Our target is a HEAT repeat domain-containing protein from Pseudomonas, with this sequence: MFIKFDKFIEMFADKEYSSDYWSDVAIIRAYEMLDGFSDADWLELLAVVDSKSDFWVLRLCETLGDPDERALVVLLKVTSRHGNRAIYVALESIRSMISLGLDVSAYADEINAATERARQTTGKVSLLSTFQ

Our starting binder is a nanobody, numbered sequentially along its chain: DVQLVESGGGLVQPGGSLRLSCAASGFNLSTKESGWFRQAPGKEREFIGAIARWADITFYAVSVKGRFTISRDNSKNTLYLQMNSLRPEDTAVYYCAAFILDSVSGRILWYWGQGTLVTVSS

In silico complex, binder last:
């Protein structure tokens, strides 16, 4: 499943595609592929994500909002390995997981570190207040 | 040569504890993603847990969360699995794995140990 998902996200990692088409239409297919991920698929995603472009990672983060600890670990890797735009979108996805009931107490130090990185790089104030 | 060797398997009573070791040679464990899998007779291989190479962040399968703990000792190039509150359904061959993206092929390369048997039985 991961290989199909990777190639699908890559189709939308180009600035030429409209955000509206991705968010209204294509993202639904990405959600369906994620529902089919095995543990091995999540481990493969974890292994490759830091080699992906910022745009690829932004699309990924937009698909990761349902409570899942494996997805949380991927998002935390994004916050430590990618540029400022990816950090904000990844933190927003983590917030969505928390609001839907994911217990993140075991990752509090990592989430706090990611929040501080976002603050120091002049991120949005509303995003920072969300994680307090 | 890249090699992973598991040890520490054996017979243990329900409710007991056991610590598995996975000694790596030919590469540095801190440079690869690594984790534990298991396979019971007649069943598919099941993910147990992993430790992320970029940080000591661990995550576990639901079936073992709260009972099993993964750790890594970089000075000994060894991965550990601490298993507590063992149940008969934990009986399996336990495998250590390491994996990384191969920049040449673009594929994930997996390295597997030979396995160590854990039997949980009265």
């Amino acid at each position: 499943m991961f290989i199909k998902f990777d190639k699908f996200i890559e189709m939308f990692a180009d600035k030429e595609y409209s955000s509206d088409y991705w968010s209204d239409v294509a993202i639904i297919r990405a959600y369906e592929m994620l529902d089919g991920f095995s543990d091995a698929d999540w481990l493969e995603l974890l292994a490759v994500v830091d080699s992906k472009s910022d745009f690829w990672v932004l699309r990924l983060c937009e698909t990761l909002g349902d409570p899942d600890e494996r997805a949380l670990v991927v998002l935390l890797k994004v916050t430590s390995r990618h540029g400022n735009r990816a950090i904000y979108v990844a933190l927003e996805s983590i917030r969505s997981m928390i609001s839907l009931g994911l217990d993140v107490s075991a990752y509090a130090d990592e989430i706090n570190a990611a929040t501080e990185r976002a603050r120091q790089t002049t991120g949005k104030v509303s995003l920072l207040s969300t994680f307090q | 040569d890249v090699q992973l060797v598991e040890s520490g398997g054996g017979l243990v009573q329900p409710g007991g504890s056991l610590r598995l070791s996975c000694a790596a040679s030919g590469f540095n464990l801190s440079t690869k993603e690594s984790g534990w899998f298991r396979q019971a007779p007649g069943k598919e291989r099941e993910f147990i847990g992993a430790i992320a190479r970029w940080a000591d962040i661990t995550f576990y399968a639901v079936s073992v969360k709260g009972r099993f703990t993964i750790s890594r000792d970089n000075s000994k190039n060894t991965l550990y699995l601490q298993m507590n509150s063992l149940r008969p359904e934990d009986t399996a061959v336990y495998y250590c794995a390491a994996f990384i993206l191969d920049s040449v092929s673009g594929r994930i390369l997996w390295y597997w140990g030979q396995g160590t048997l854990v039997t949980v039985s009265s």

Every structure and every effect on binding that I describe is a computational prediction, not a measurement.

The first mutant is A to Y at position 52, in the binder's CDR2, where alanine makes no steady contact with the target. The predicted effect on the binder's hold: far looser. No reliable complex emerges, perhaps because there is too little room for a ring. We keep the starting design.

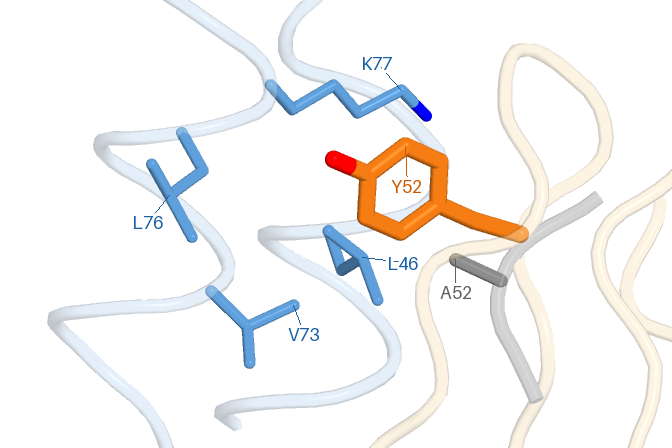
Here is A to Y at position 52, with the old side chain gray, the new one orange, and target residues L46, V73, L76 and K77 blue. Here and below, any dashes link polar atoms that lie close in one sampled model; some don't hold up in repeat predictions, and the text doesn't count them.

Now take two replacements in CDR3: F to Y at position 99 and L to T at position 101. The phenylalanine rests on the target's L43 and A47, the leucine on its V48. Against the starting design, predicted binding is worse. The mutant cannot be placed with confidence. Both replacements bring hydroxyls to a nonpolar surface, so either could be responsible, and we keep neither.

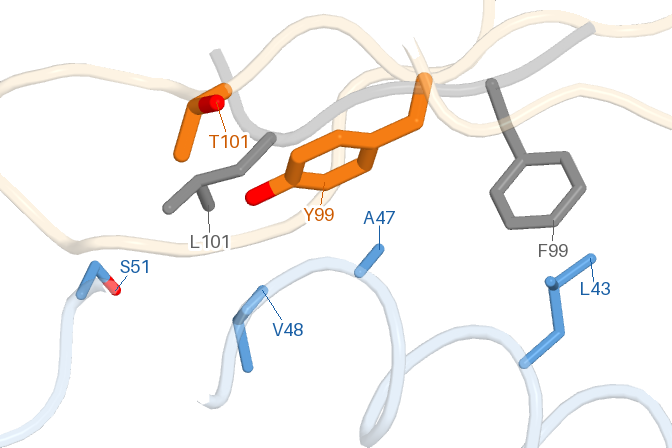
F to Y at position 99 and L to T at position 101 appear with target residues L43, A47, V48 and S51.

Next come R to Q at position 53 and F to V at position 59, both in CDR2. The arginine forms a salt bridge with the target's D50 but lies near its positive K77 and R81. The phenylalanine sits against target residues L43, L46, E69, R70 and V73. Under this pair, predicted binding is worse. With no trustworthy structure, I can only suggest that losing the ring or the salt bridge matters. We set the pair aside.

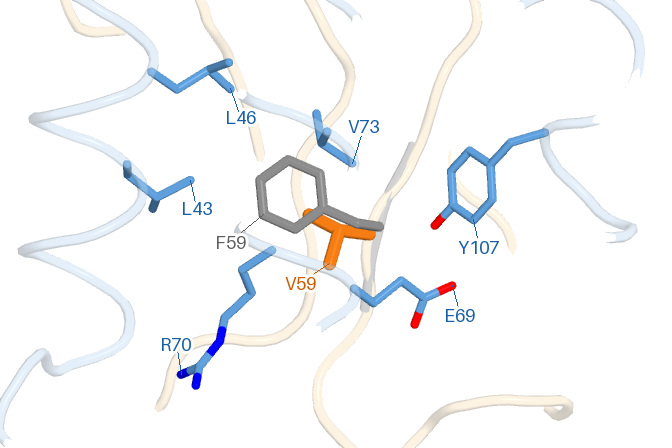
F to V at position 59 is shown among target residues L43, L46, E69, R70, V73 and Y107.

Consider F to L at position 59 with I to L at position 108. The phenylalanine covers that same patch, and the isoleucine, in CDR3, touches the target's E44. Were the binder to take on both, we would expect a large loss of binding. No convincing arrangement is found. Both positions remain hydrophobic, which suggests that shape matters at one or both. The starting design stays.

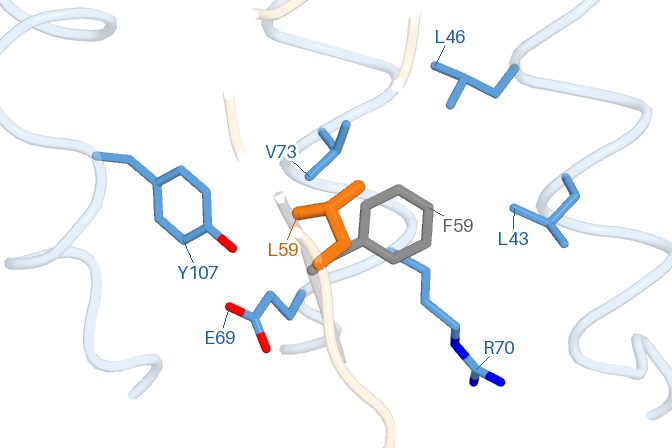
F to L at position 59 is laid onto the earlier design's pose, with target residues L43, L46, E69, R70, V73 and Y107.

What about A to I at position 52 with F to E at position 99? The alanine has no steady partner, while the phenylalanine meets the target's L43 and A47. When these are introduced, modelled binding declines sharply. The binding geometry is uncertain; crowding at 52 and a charge against nonpolar surface at 99 are both plausible causes. Neither replacement goes forward.

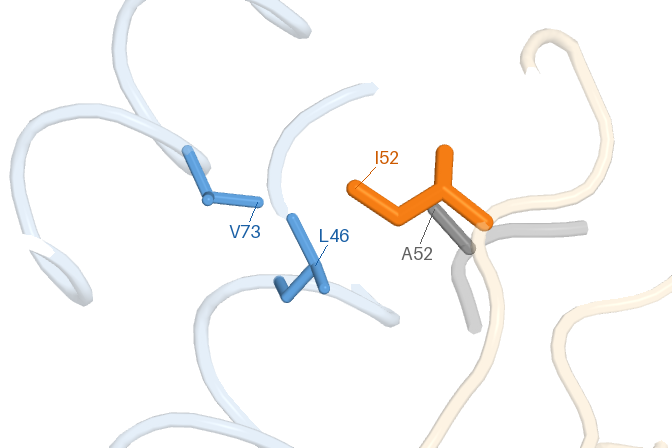
A to I at position 52 appears beside target residues L46 and V73.

We move to CDR1, for K to Y at position 32, where lysine has no lasting contact with the target. This mutant's predicted affinity increases. The tyrosine has no lasting contact either, although the binder's neighbouring E33 now reaches the target's L46. The loop may settle differently, but the contacts offer no direct explanation. With Y32, this becomes the best design so far.

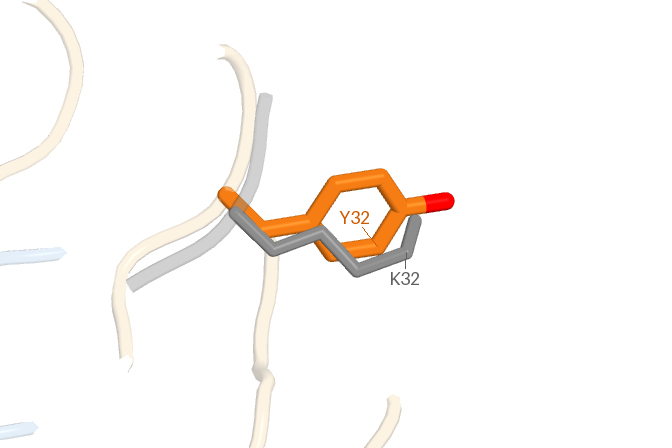
K to Y at position 32 is shown with no target residue near enough to draw.

On that background, we try F to A at position 99, removing the ring that lies on the target's L43 and A47. The computed effect on the hold: looser. Alanine only grazes the target's A47. The binder's W110 picks up contacts with target residues A40 and E44, including a hydrogen bond to E44, but these apparently cannot make up for the lost hydrophobic bulk. We leave the alanine behind.

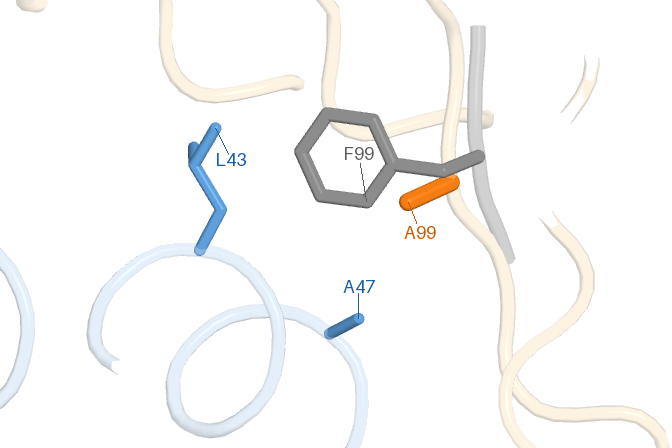
F to A at position 99 appears with target residues L43 and A47.

Next is E to Y at position 33. This glutamate lies against the target's L46 and A47 and forms a salt bridge with its K77. Compared with the best design so far, predicted binding is far worse. There is no dependable structure to inspect, but tyrosine gives up the charge pairing and may also be too bulky. The binder keeps E33.

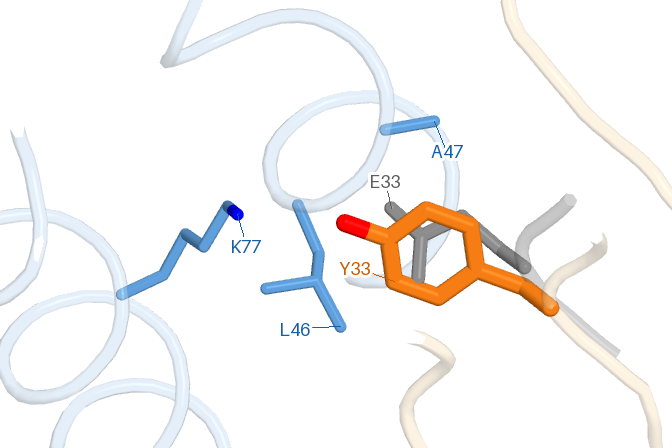
E to Y at position 33 is drawn with target residues L46, A47 and K77.

Now pair R to T at position 53 with I to A at position 57. The arginine bridges to the target's D50, close to its K77, and the isoleucine nestles against its V73, Y107 and E110. Under these replacements, computed binding is far worse. The mutant finds no clear position on the target. Stripping away the isoleucine's packing is a plausible cause, though I cannot separate it from the lost salt bridge. We keep neither.

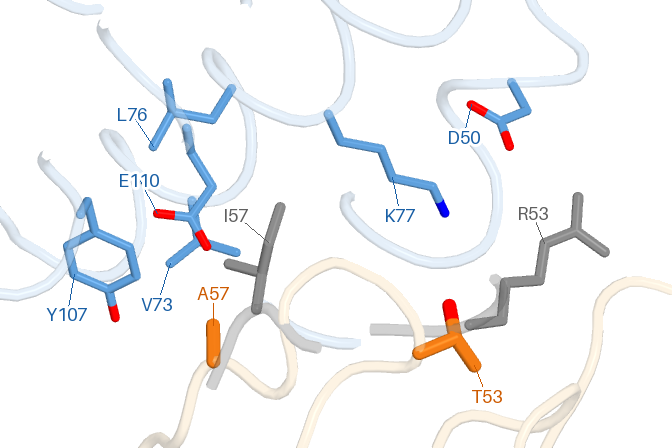
I to A at position 57 and R to T at position 53 appear with target residues D50, V73, L76, K77, Y107 and E110.

Take T to L at position 58 with L to Q at position 101. The threonine makes a backbone hydrogen bond to the target's Y107, and the binder's L101 touches the target's V48. Were we to adopt both, the expected result would be a loss of binding. The backbone bond survives, and glutamine still meets V48 while adding a hydrogen bond to the target's S51. However, the binder's E33 loses touch with the target's L46. The new bond may not repay the cost of taking an amide out of water, though position 58 could also contribute. The pair is dropped.

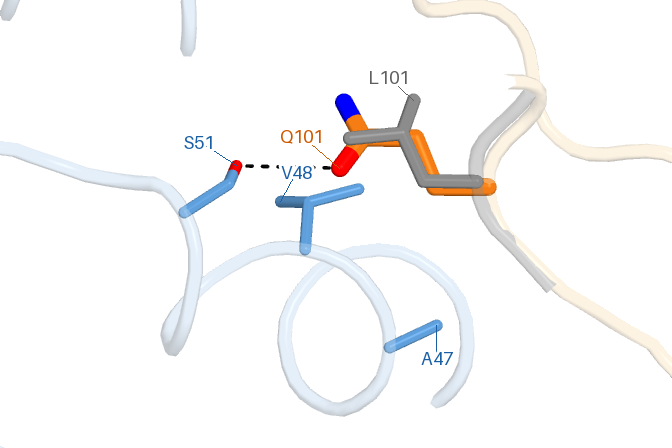
L to Q at position 101 is shown beside target residues A47, V48 and S51.

Here is I to K at position 108, where isoleucine leans on the target's E44. When this enters the best design so far, predicted binding declines steeply. You might imagine lysine pairing with that glutamate, but no credible complex appears. The site probably depends on nonpolar packing, so the isoleucine stays.

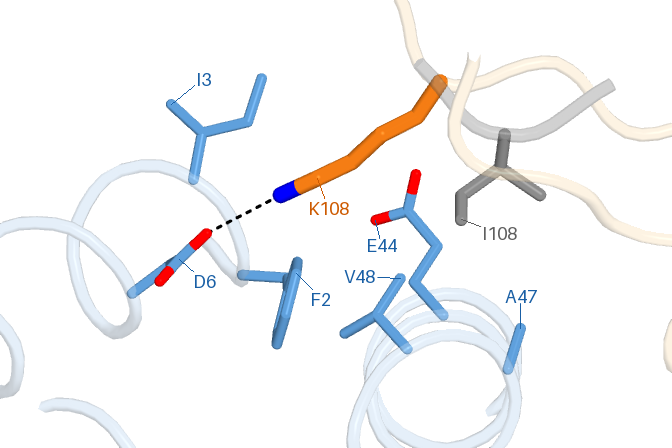
I to K at position 108 appears among target residues F2, I3, D6, E44, A47 and V48.

The next mutant combines W to V at position 54 with W to R at position 110. In the current model, the binder's W54 has no steady contact, while its W110 rests on the target's L43. Predicted affinity decreases greatly. The complex is too uncertain to read. Arginine seems a poor partner for leucine, but either lost ring could matter, and we discard the mutant.

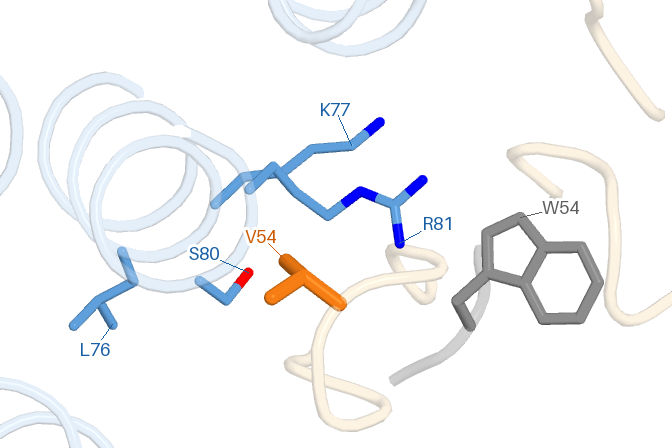
W to V at position 54 is laid onto the earlier design's pose, with target residues L76, K77, S80 and R81.

Now we see F to V at position 59 on its own. Recall that the ring spans the target's L43, L46, E69, R70 and V73. The predicted effect on the hold: looser. Valine reaches only E69 and R70 of that group, so it seems too short to engage the hydrophobic part of the patch. We retain the phenylalanine.

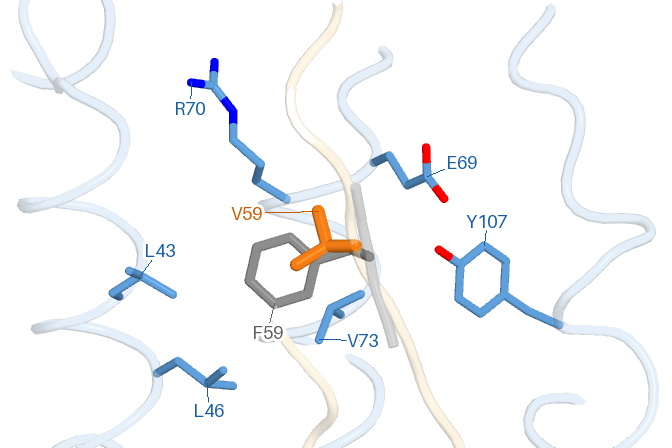
F to V at position 59 is drawn with target residues L43, L46, E69, R70, V73 and Y107.

Staying here, try T to I at position 58 with F to H at position 59. The threonine has its backbone bond to the target's Y107, and the phenylalanine covers the patch I just described. Against the best design so far, modelled binding is far worse. No reliable placement results. Histidine may be too polar for this surface, though the replacement at 58 could share the blame. Neither is carried forward.

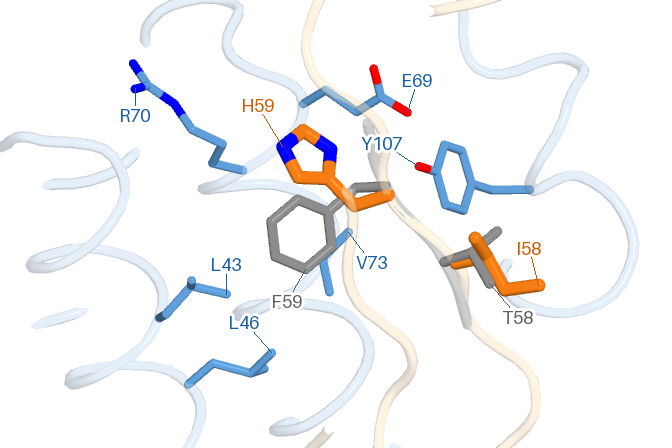
F to H at position 59 and T to I at position 58 appear with target residues L43, L46, E69, R70, V73 and Y107.

Back in CDR3, we have F to I at position 99, where the ring contacts the target's L43 and A47. Under this replacement, predicted binding is better. Isoleucine only brushes those residues, but elsewhere the binder's W54 gains contact with the target's L46 and a hydrogen bond to its S80, and the binder's I108 reaches the target's F2. My inference is that isoleucine lets the surfaces settle together while keeping hydrophobic bulk that alanine lacks. I99 joins Y32 in the best design so far.

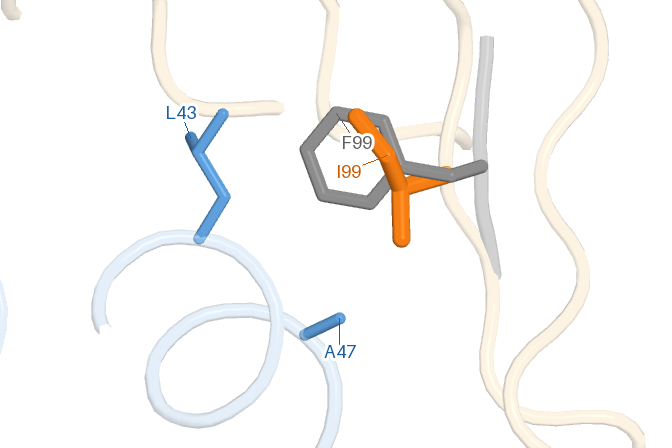
F to I at position 99 is shown with target residues L43 and A47.

Then comes W to F at position 54. The tryptophan now lies against the target's L46, L76 and K77, with that hydrogen bond to S80. Were the binder to take on phenylalanine, we would expect essentially no change in binding. The smaller ring trades those contacts for one with the target's R81, which suggests that the hydrogen bond is dispensable. The best design so far is unchanged.

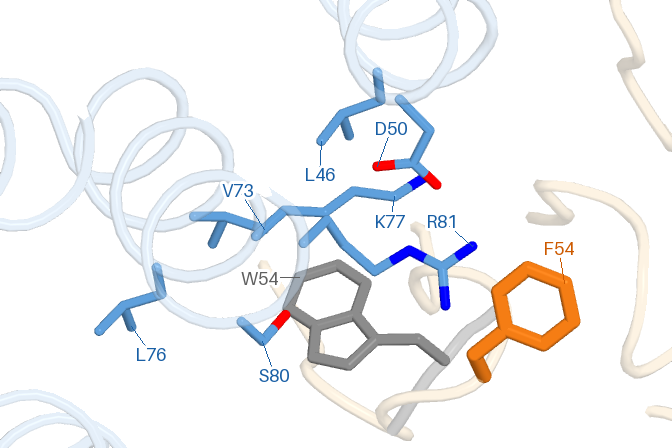
W to F at position 54 appears among target residues L46, D50, V73, L76, K77, S80 and R81.

Now combine R to S at position 53 with W to F at position 54. The arginine pairs with the target's D50 near its K77, and the tryptophan has the contacts we just saw. When both are introduced, predicted binding improves. Serine lightly touches the target's K77 and R81, phenylalanine settles on its V73, L76 and K77, and the binder's I99 sits more fully on the target's A47.

Since phenylalanine alone makes little difference, serine probably supplies the gain, at least in this pairing. Removing a bulky positive residue near the target's K77 may outweigh the lost salt bridge. The earlier mutants at 53 also remove that charge, but their accompanying replacements could mask a benefit. We carry both S53 and F54 forward.

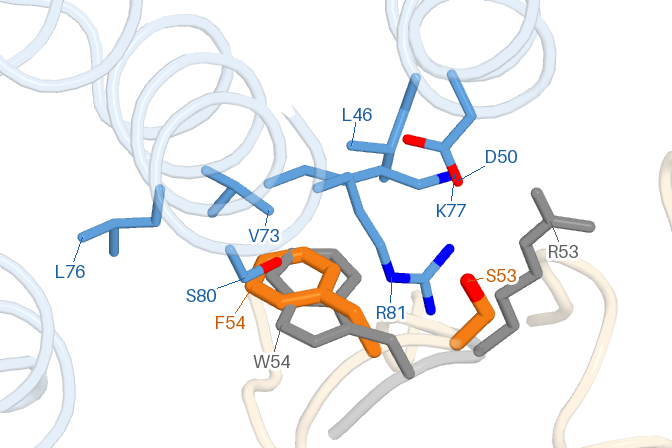
R to S at position 53 and W to F at position 54 appear with target residues L46, D50, V73, L76, K77, S80 and R81.

Consider A to W at position 50, in CDR2, where alanine just skims the target's L43. This mutant's predicted affinity is roughly maintained. Tryptophan makes fuller contact with that leucine, and the contacts do not explain why this brings no benefit. We keep the alanine.

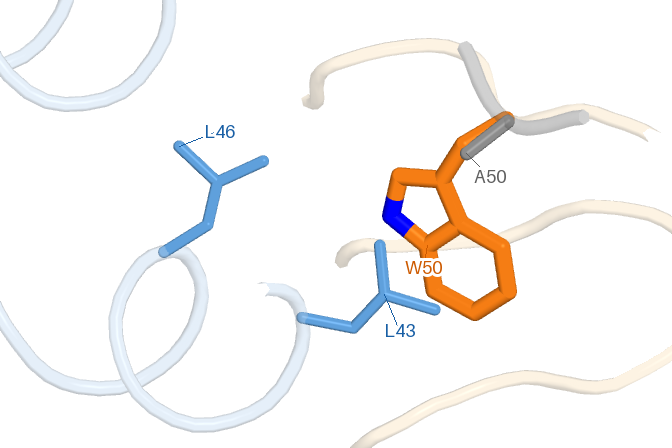
A to W at position 50 is drawn beside target residues L43 and L46.

The best design overall therefore carries Y32, S53, F54 and I99. Its predicted binding is far better than that of the starting design, with moderate confidence in the modelled interface.

Here is its sequence: DVQLVESGGGLVQPGGSLRLSCAASGFNLSTYESGWFRQAPGKEREFIGAIASFADITFYAVSVKGRFTISRDNSKNTLYLQMNSLRPEDTAVYYCAAIILDSVSGRILWYWGQGTLVTVSS

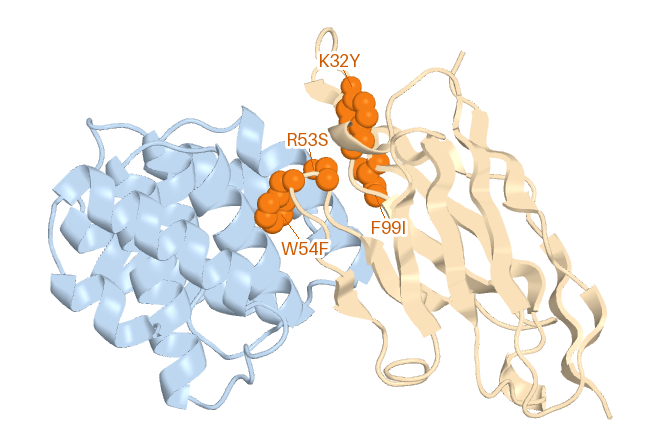
The whole final complex shows the target in pale blue and the binder in pale orange, with side chains that differ from the start as orange spheres.

So what does this target want? The predictions favor well-fitted hydrophobic side chains across its largely helical surface. In CDR2, that means phenylalanine at 59 spanning the target's L43 and V73, isoleucine at 57 against its V73 and Y107, and an aromatic ring at 54 by its L76 and K77. In CDR3, they favor a medium-sized hydrophobic residue at 99, with L101, I108 and W110 covering the target's helix from A40 to V48. The binder's framework residues F37 and F47 also gather around the target's L43.

As for charge, the favored design pairs its E33 with the target's K77 and its K65 with the target's E69. It has a small, neutral serine at 53 beside F54, and tyrosine at 32, which seems to act indirectly. The predictions argue against bulk at 52, tyrosine in place of the glutamate at 33, a short side chain at 59, alanine at 99 and lysine at 108.